The target is a DUF3303 domain-containing protein from Archaea.

Target sequence: MMAIMFFAYKELSEEEEEQAGKEWDELLEKLPEGIEITTVDHAFGTEYNGFLIIEAADFQTYLRFWKSLKDDIRWYVSRTRTIIGTER

Starting binder sequence: SNLSPADEAAQTALFNRYRAQLEAIVAAAGGGLPDYRPIVRVLREIARLYGVEPQVTDEHWEELVRELRRERVRSVEEAFIHFTIFLDRYVQ

In silico complex, binder last:
Amino acid sequence: MMAIMFFAYKELSEEEEEQAGKEWDELLEKLPEGIEITTVDHAFGTEYNGFLIIEAADFQTYLRFWKSLKDDIRWYVSRTRTIIGTER
Amino acid sequence: SNLSPADEAAQTALFNRYRAQLEAIVAAAGGGLPDYRPIVRVLREIARLYGVEPQVTDEHWEELVRELRRERVRSVEEAFIHFTIFLDRYVQ
Repeated sequence: MMAIMFFAYKELSEEEEEQAGKEWDELLEKLPEGIEITTVDHAFGTEYNGFLIIEAADFQTYLRFWKSLKDDIRWYVSRTRTIIGTER
Repeated sequence: SNLSPADEAAQTALFNRYRAQLEAIVAAAGGGLPDYRPIVRVLREIARLYGVEPQVTDEHWEELVRELRRERVRSVEEAFIHFTIFLDRYVQ
């Protein structure tokens, strides 16, 4: 299954931005089995700052990851919006 | 948040039991439209299993019932798609 998660940053200091980027890099190094992510940091034509393309092996793998992701990013991401698709 | 291997196994076992309940509800429809209120009741238990249910109001759950009915959802996979979008809409 495939998800596109748009995200918007909170207002952060330079130090907070650096810490968030570091934590994001660490998260990408420890992705659970069955999860692949493409990160787009700068999006144009939307109110969101960027988006993730998330490929998940199945729904349970996605839901567990989604919960963990939301918990991890909540301190620097103010909101998300997700659309879900399946390949033809 | 990292669960222990034992806690992940317990979560998976409960998820599979809830999935089996959803499959039974869909099967009872015999190829027709299932009863969406029982489906949403089980989806609400899945939300509790993952610790996100308290962020969602009874009115939001009623919205999910109406959404599944409007979209004429006929499979557990389709129900999970709508449920995932619904959770992202209302869970911070």

All structures and binding effects described here are computed, and none has been measured.

## Trial 1: Y50F

The replacement Y50F, in the binder's second helix, is predicted to boost binding. The tyrosine lies against target L63 and R64, and phenylalanine keeps both while also reaching Q60. Losing the hydroxyl probably lets the ring settle against the nonpolar parts of these side chains, although other contacts shift too. The variant becomes the parent sequence, on which the next trial builds.

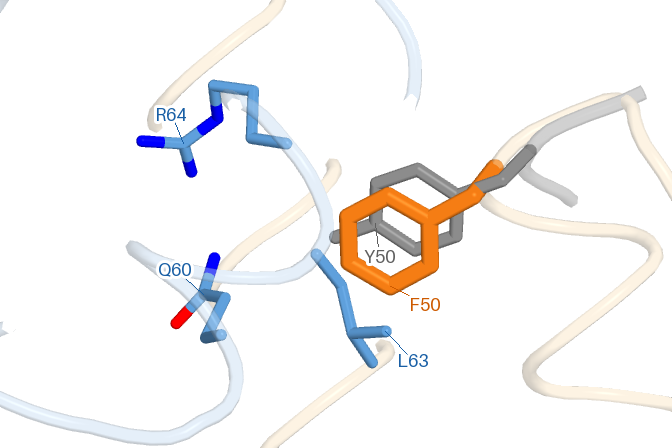
Y50F beside target Q60, L63 and R64, with the old side chain gray, the new one orange and target residues blue. Each close-up shows one of several predicted models, with close polar atoms joined by dashes; a bond that most other predictions lack is treated as absent in the text.

## Trial 2: L87Q

With L87Q in the binder's fourth helix, predicted affinity is lower. Leucine rests on target W66, whereas glutamine only grazes W66 and L63, and binder D88 loses its hydrogen bond to W66. A polar amide seems a poor cover for this aromatic surface, and L87 stays.

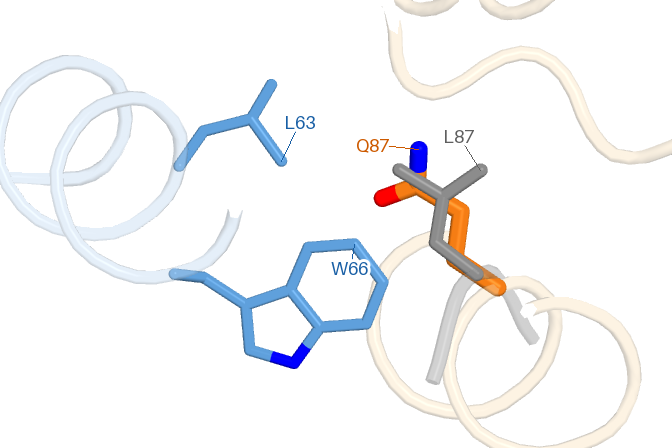
L87Q with target L63 and W66.

## Trial 3: T12Q and Q92Y

Pairing T12Q in the first helix with Q92Y at the binder's C terminus is predicted to diminish binding. Q12 loses threonine's hydrogen bond to target Q60. Y92 gives up a backbone hydrogen bond to target R74, but lies against W66, K70 and R74 and hydrogen-bonds to D71. Binder D88 and V91 also lose contacts. The cost cannot be assigned to either replacement, and both are dropped.

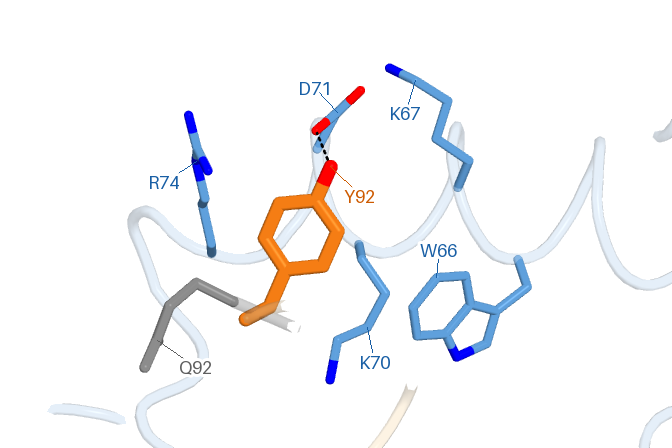
Q92Y with target W66, K67, K70, D71 and R74.

## Trial 4: F50N

F50N gives a lower predicted affinity. Asparagine hydrogen-bonds to target Q60 and still meets L63, but it loses R64, and binder T12 parts from Q60. The new bond apparently cannot make up for the broad surface of a ring, so the parent sequence keeps F50.

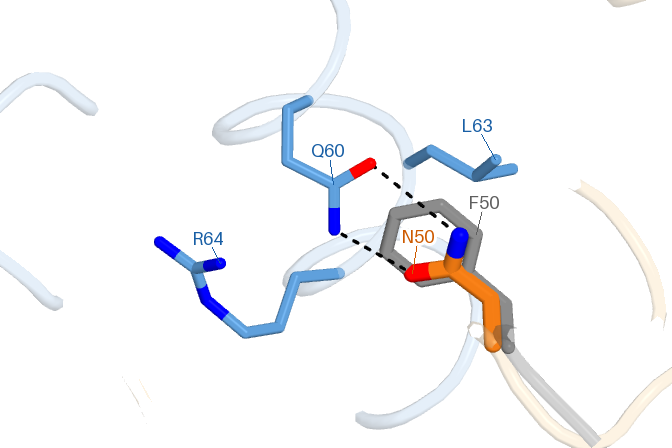
F50N with target Q60, L63 and R64.

## Trial 5: L87A

Shortening the binder's leucine with L87A is predicted to diminish binding. Alanine still touches target W66, but binder V52 loses target K67, and binder D88 loses a hydrogen bond to the backbone of target R81. Taken with L87Q, this suggests that the position needs nonpolar bulk. Leucine is retained.

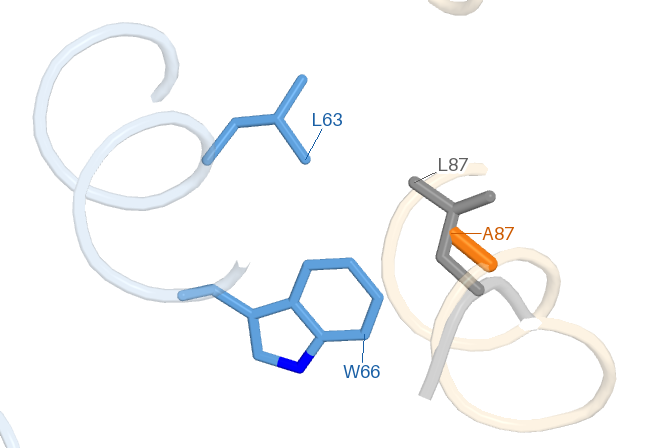
L87A with target L63 and W66.

## Trial 6: F80T

Predicted affinity is lower for F80T, in the fourth helix. Both side chains contact target F59, but binder I81 now loses that ring while binder F15 and T84 gain it. The small, polar threonine probably covers F59 less well, and it is not kept.

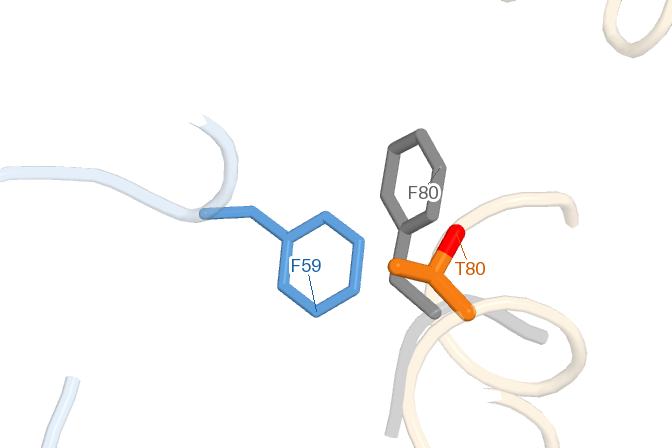
F80T with target F59.

## Trial 7: T84L

T84L, one turn further along the binder helix, is predicted to boost binding. Threonine touches target Y62 and I84, and leucine extends this to M1, F59 and L63. Binder E77 also comes against F59. A longer, fully nonpolar side chain appears to fill a hydrophobic hollow that threonine leaves partly empty. L84 joins F50 in the parent sequence.

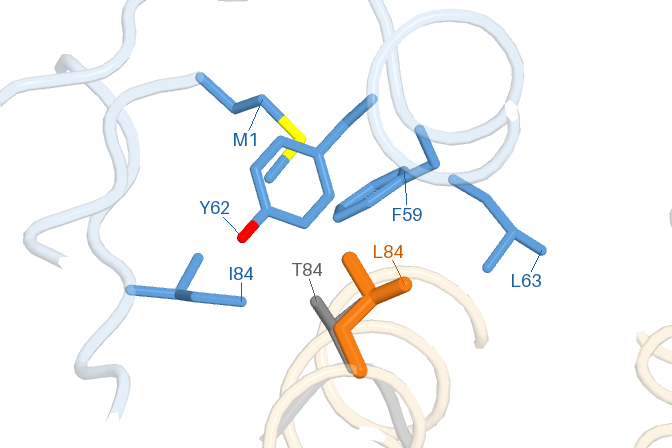
T84L with target M1, F59, Y62, L63 and I84.

## Trial 8: Q11E and L84F

When Q11E in the first helix accompanies L84F, predicted affinity is lower. E11 turns a hydrogen bond with target R64 into a salt bridge and adds a hydrogen bond to Q60. F84 meets the same target residues as leucine, but binder I81 loses target F59. The ring may crowd the hollow, though neither replacement is tested alone. Both are discarded.

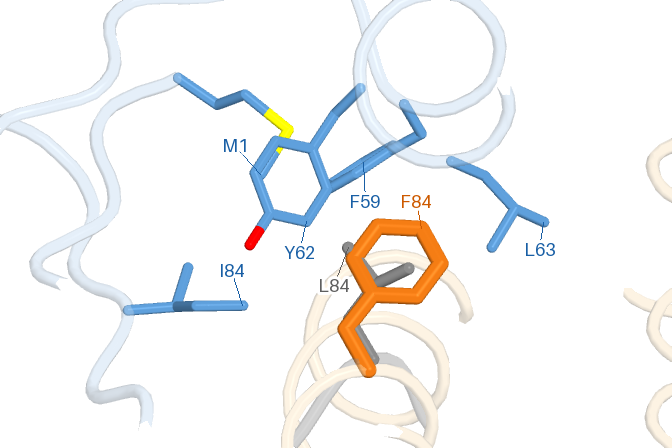
L84F with target M1, F59, Y62, L63 and I84.

## Trial 9: Q92R

Q92R leaves predicted affinity essentially unchanged. In the current parent sequence, the terminal glutamine only brushes target K70 and R74. Arginine brings a positive charge near target K10 without evident penalty, perhaps because a chain end can move easily. Q92 remains.

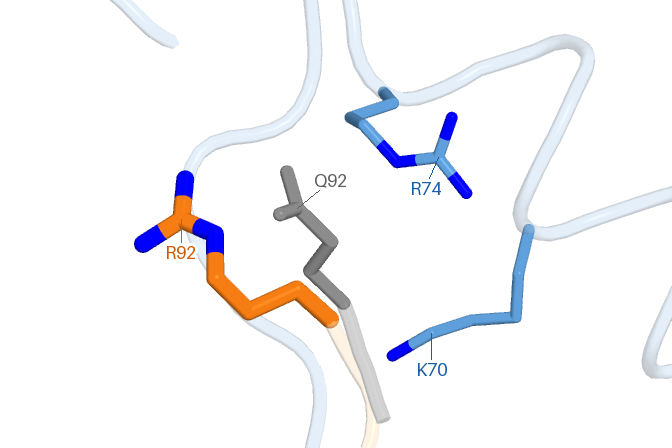
Q92R with target K70 and R74.

## Trial 10: T12G

Removing a binder side chain with T12G makes little difference to predicted binding. Threonine touches and hydrogen-bonds to target Q60, which glycine hardly reaches. That bond therefore seems dispensable, but with nothing gained, T12 stays.

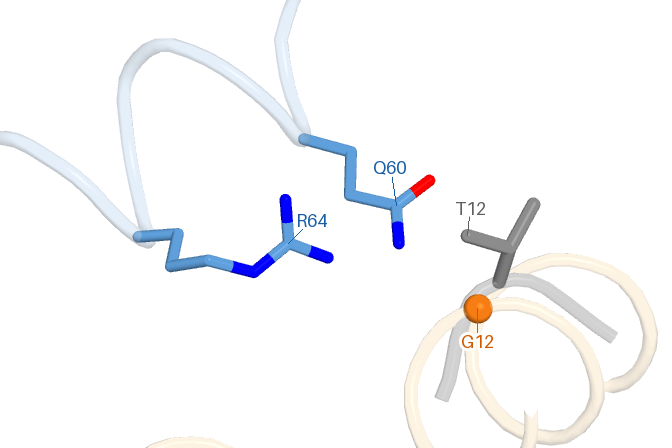
T12G with target Q60 and R64.

## Trial 11: F80M and L87I

Together, F80M and L87I in the fourth helix are predicted to boost binding. M80 takes over the contact with target F59, and I87 the one with W66. Binder R19 now reaches F59 and binder V52 reaches W66, while binder T12 leaves Q60. Reshaping these side chains while keeping them hydrophobic may improve the fit around both target rings. Their separate contributions are unknown, and both enter the parent sequence.

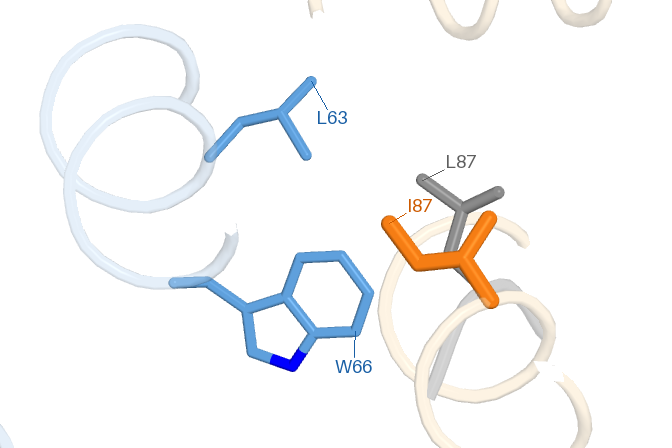
L87I with target L63 and W66.

## Trial 12: F15Y and G51D

F15Y in the first helix, combined with G51D in the loop after the second, is predicted to diminish binding. Y15 meets target Q60 as phenylalanine does. D51 forms a salt bridge and a backbone hydrogen bond with target K67, which glycine scarcely touches. However, binder R19 loses F59 and binder D88 loses its hold on W66, which may outweigh those gains. Neither replacement is kept.

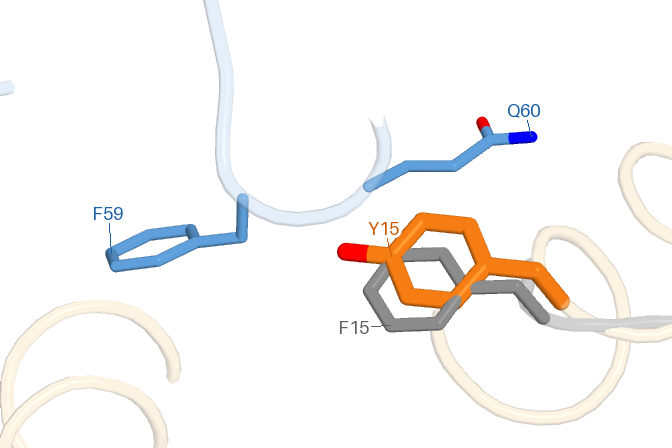
F15Y with target F59 and Q60.

## Trial 13: L84I

The binder replacement L84I lowers predicted affinity. Isoleucine keeps target M1, F59, Y62 and I84 but misses L63, which binder F83 picks up. Binder V91 also loses its backbone hydrogen bond to target K70. Like threonine, isoleucine branches next to the backbone, a shape that seems to fit the hollow less well. L84 stays.

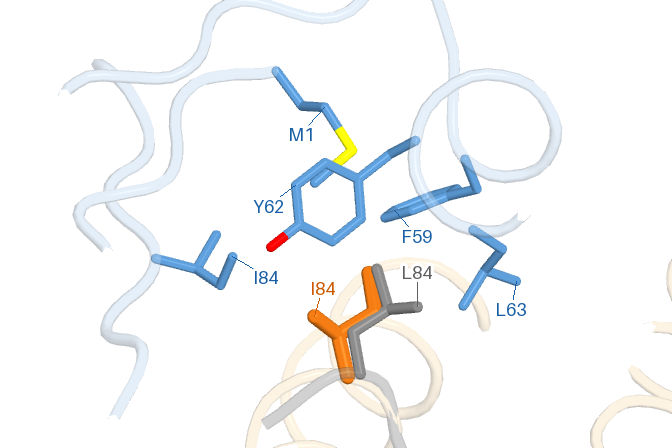
L84I with target M1, F59, Y62, L63 and I84.

## Trial 14: R19M

Predicted affinity holds about level with R19M in the first helix. Arginine leans on target F59, whereas methionine makes only glancing contact. Binder F15 reaches F59 instead, which may compensate, and binder T12 switches its hydrogen bond from R64 to Q60. The parent sequence keeps R19.

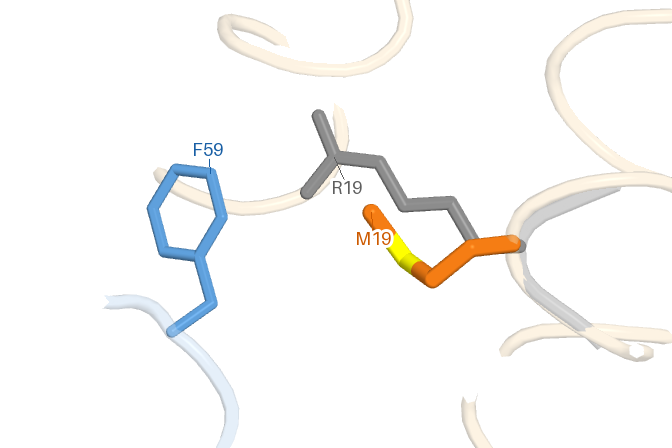
R19M with target F59.

## Trial 15: G51L

In the binder's loop, G51L is predicted to diminish binding. Leucine engages target K67 no more than glycine does, and binder D88 loses a salt bridge with target K70. Since the variant with D51 also fares worse, the loop may need backbone angles that glycine adopts most easily. G51 is retained.

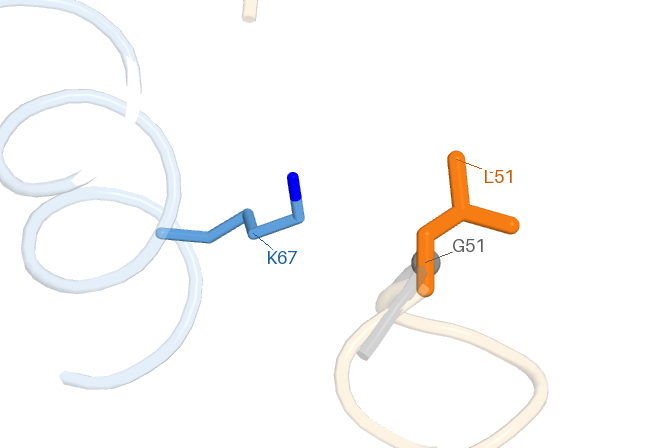
G51L with target K67.

## Trial 16: E77F

With E77F, early in the fourth helix, predicted affinity is lower. Phenylalanine preserves glutamate's contact with target F59 and adds T86, with no losses elsewhere. The contacts do not explain this outcome, and E77 stays.

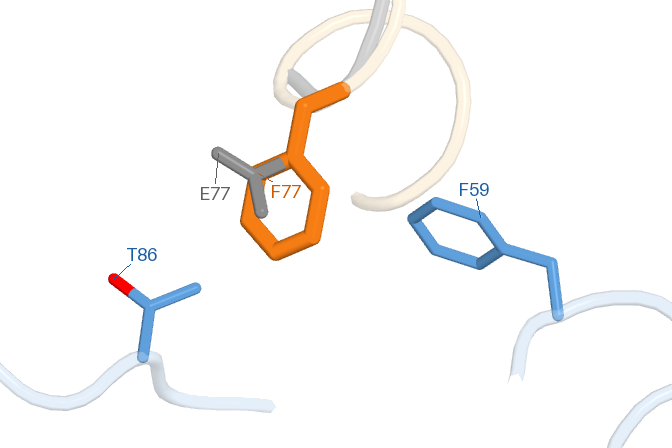
E77F with target F59 and T86.

## Trial 17: T12D and F15Y

Making T12D and F15Y together in the first helix is predicted to diminish binding. D12 forms a salt bridge with target R64 in place of threonine's hydrogen bond. Y15 stays against target Q60, but binder R19 again loses F59. The parent sequence is unchanged.

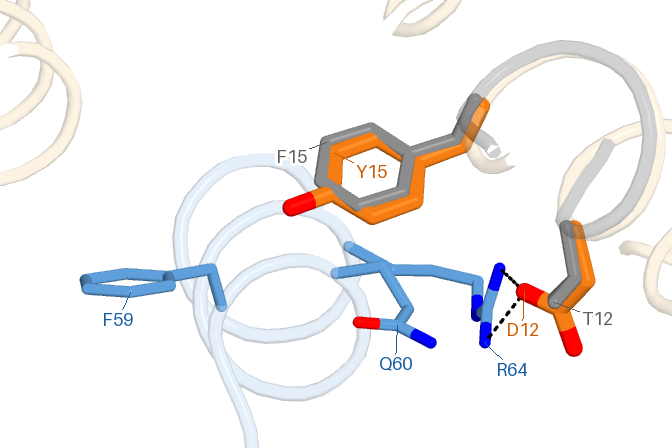
T12D and F15Y with target F59, Q60 and R64.

## Trial 18: T12D and H60R

T12D paired with H60R, in the binder's third helix, has no clear effect on predicted affinity. D12 again forms the salt bridge with target R64, while neither residue at binder position 60 contacts the target consistently. The bridge seems to add little, which points to F15Y as the likelier cause of the previous decline. Neither replacement is adopted.

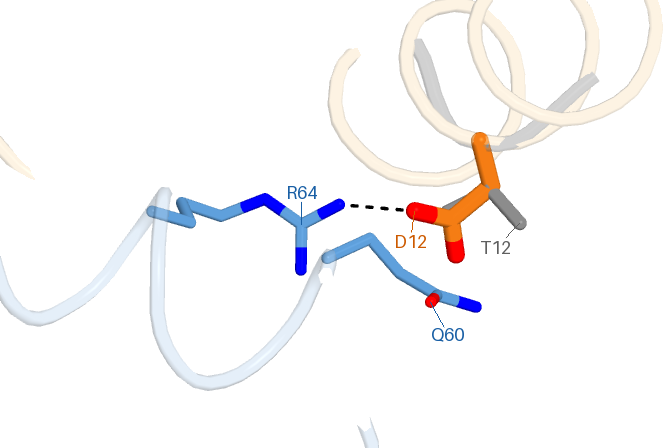
T12D with target Q60 and R64.

## Trial 19: F15Y and R37E

Predicted affinity is lower when F15Y is joined by R37E in the second helix. Binder position 37 has no lasting target contact before or after, and Y15 still meets Q60. Binder R19 once more loses target F59, and binder D88 and V91 lose their bonds to K70. F15Y is never isolated, but this recurring pattern suggests that its hydroxyl disturbs the packing near F59. Both replacements are dropped.

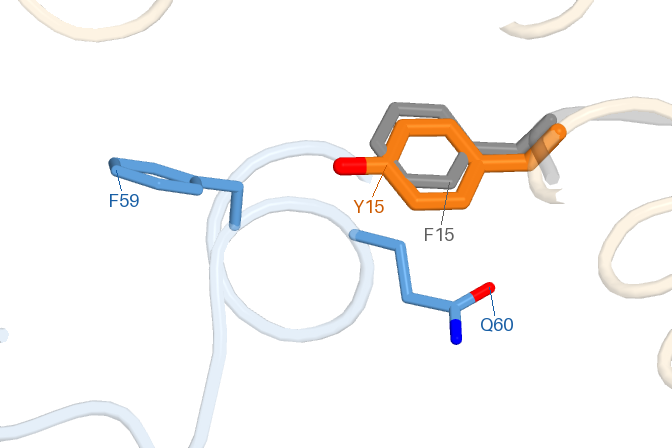
F15Y with target F59 and Q60.

## The final design and its interface

The best design comes from trial 11 and carries Y50F, F80M, T84L and L87I. Its predicted affinity is far higher than that of the starting binder, and its interface is modelled with confidence.

Final binder sequence: SNLSPADEAAQTALFNRYRAQLEAIVAAAGGGLPDYRPIVRVLREIARLFGVEPQVTDEHWEELVRELRRERVRSVEEAMIHFLIFIDRYVQ

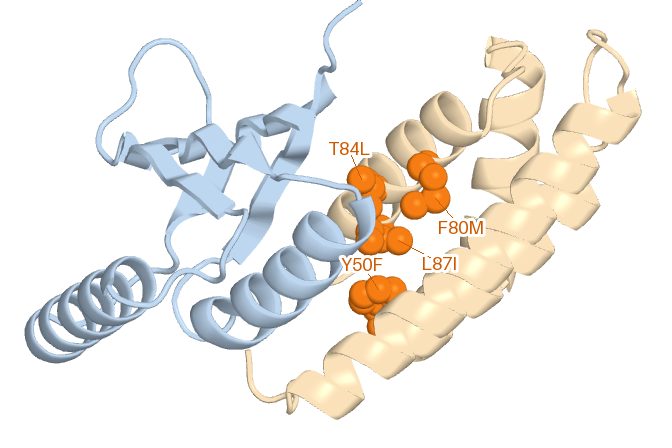
The final complex, with the target pale blue, the binder pale orange and side chains that differ from the start as orange spheres.

The predictions favor well-fitted hydrophobic side chains along the binder's fourth helix. Leucine is preferred at position 84, in the hollow formed by target M1, F59, Y62, L63 and I84. Positions 80 and 87 need sizeable nonpolar residues against target F59 and W66, with methionine and isoleucine the best pair tried. In the second helix, phenylalanine at position 50 best suits target Q60, L63 and R64.

Binder D88 supplies polar contacts, hydrogen-bonding to target W66, T80 and T82 and pairing with K70. It is never replaced, but many variants with lower predicted affinity disturb it. Binder positions 12, 19 and 92 appear more tolerant.

The predictions argue against small or polar side chains at binder positions 50, 80 and 87, early branching at 84, replacing G51, phenylalanine at 77 and probably tyrosine at 15. No variant that adds a salt bridge to target R64 or K67 raises predicted affinity, so a close nonpolar fit is the more promising route.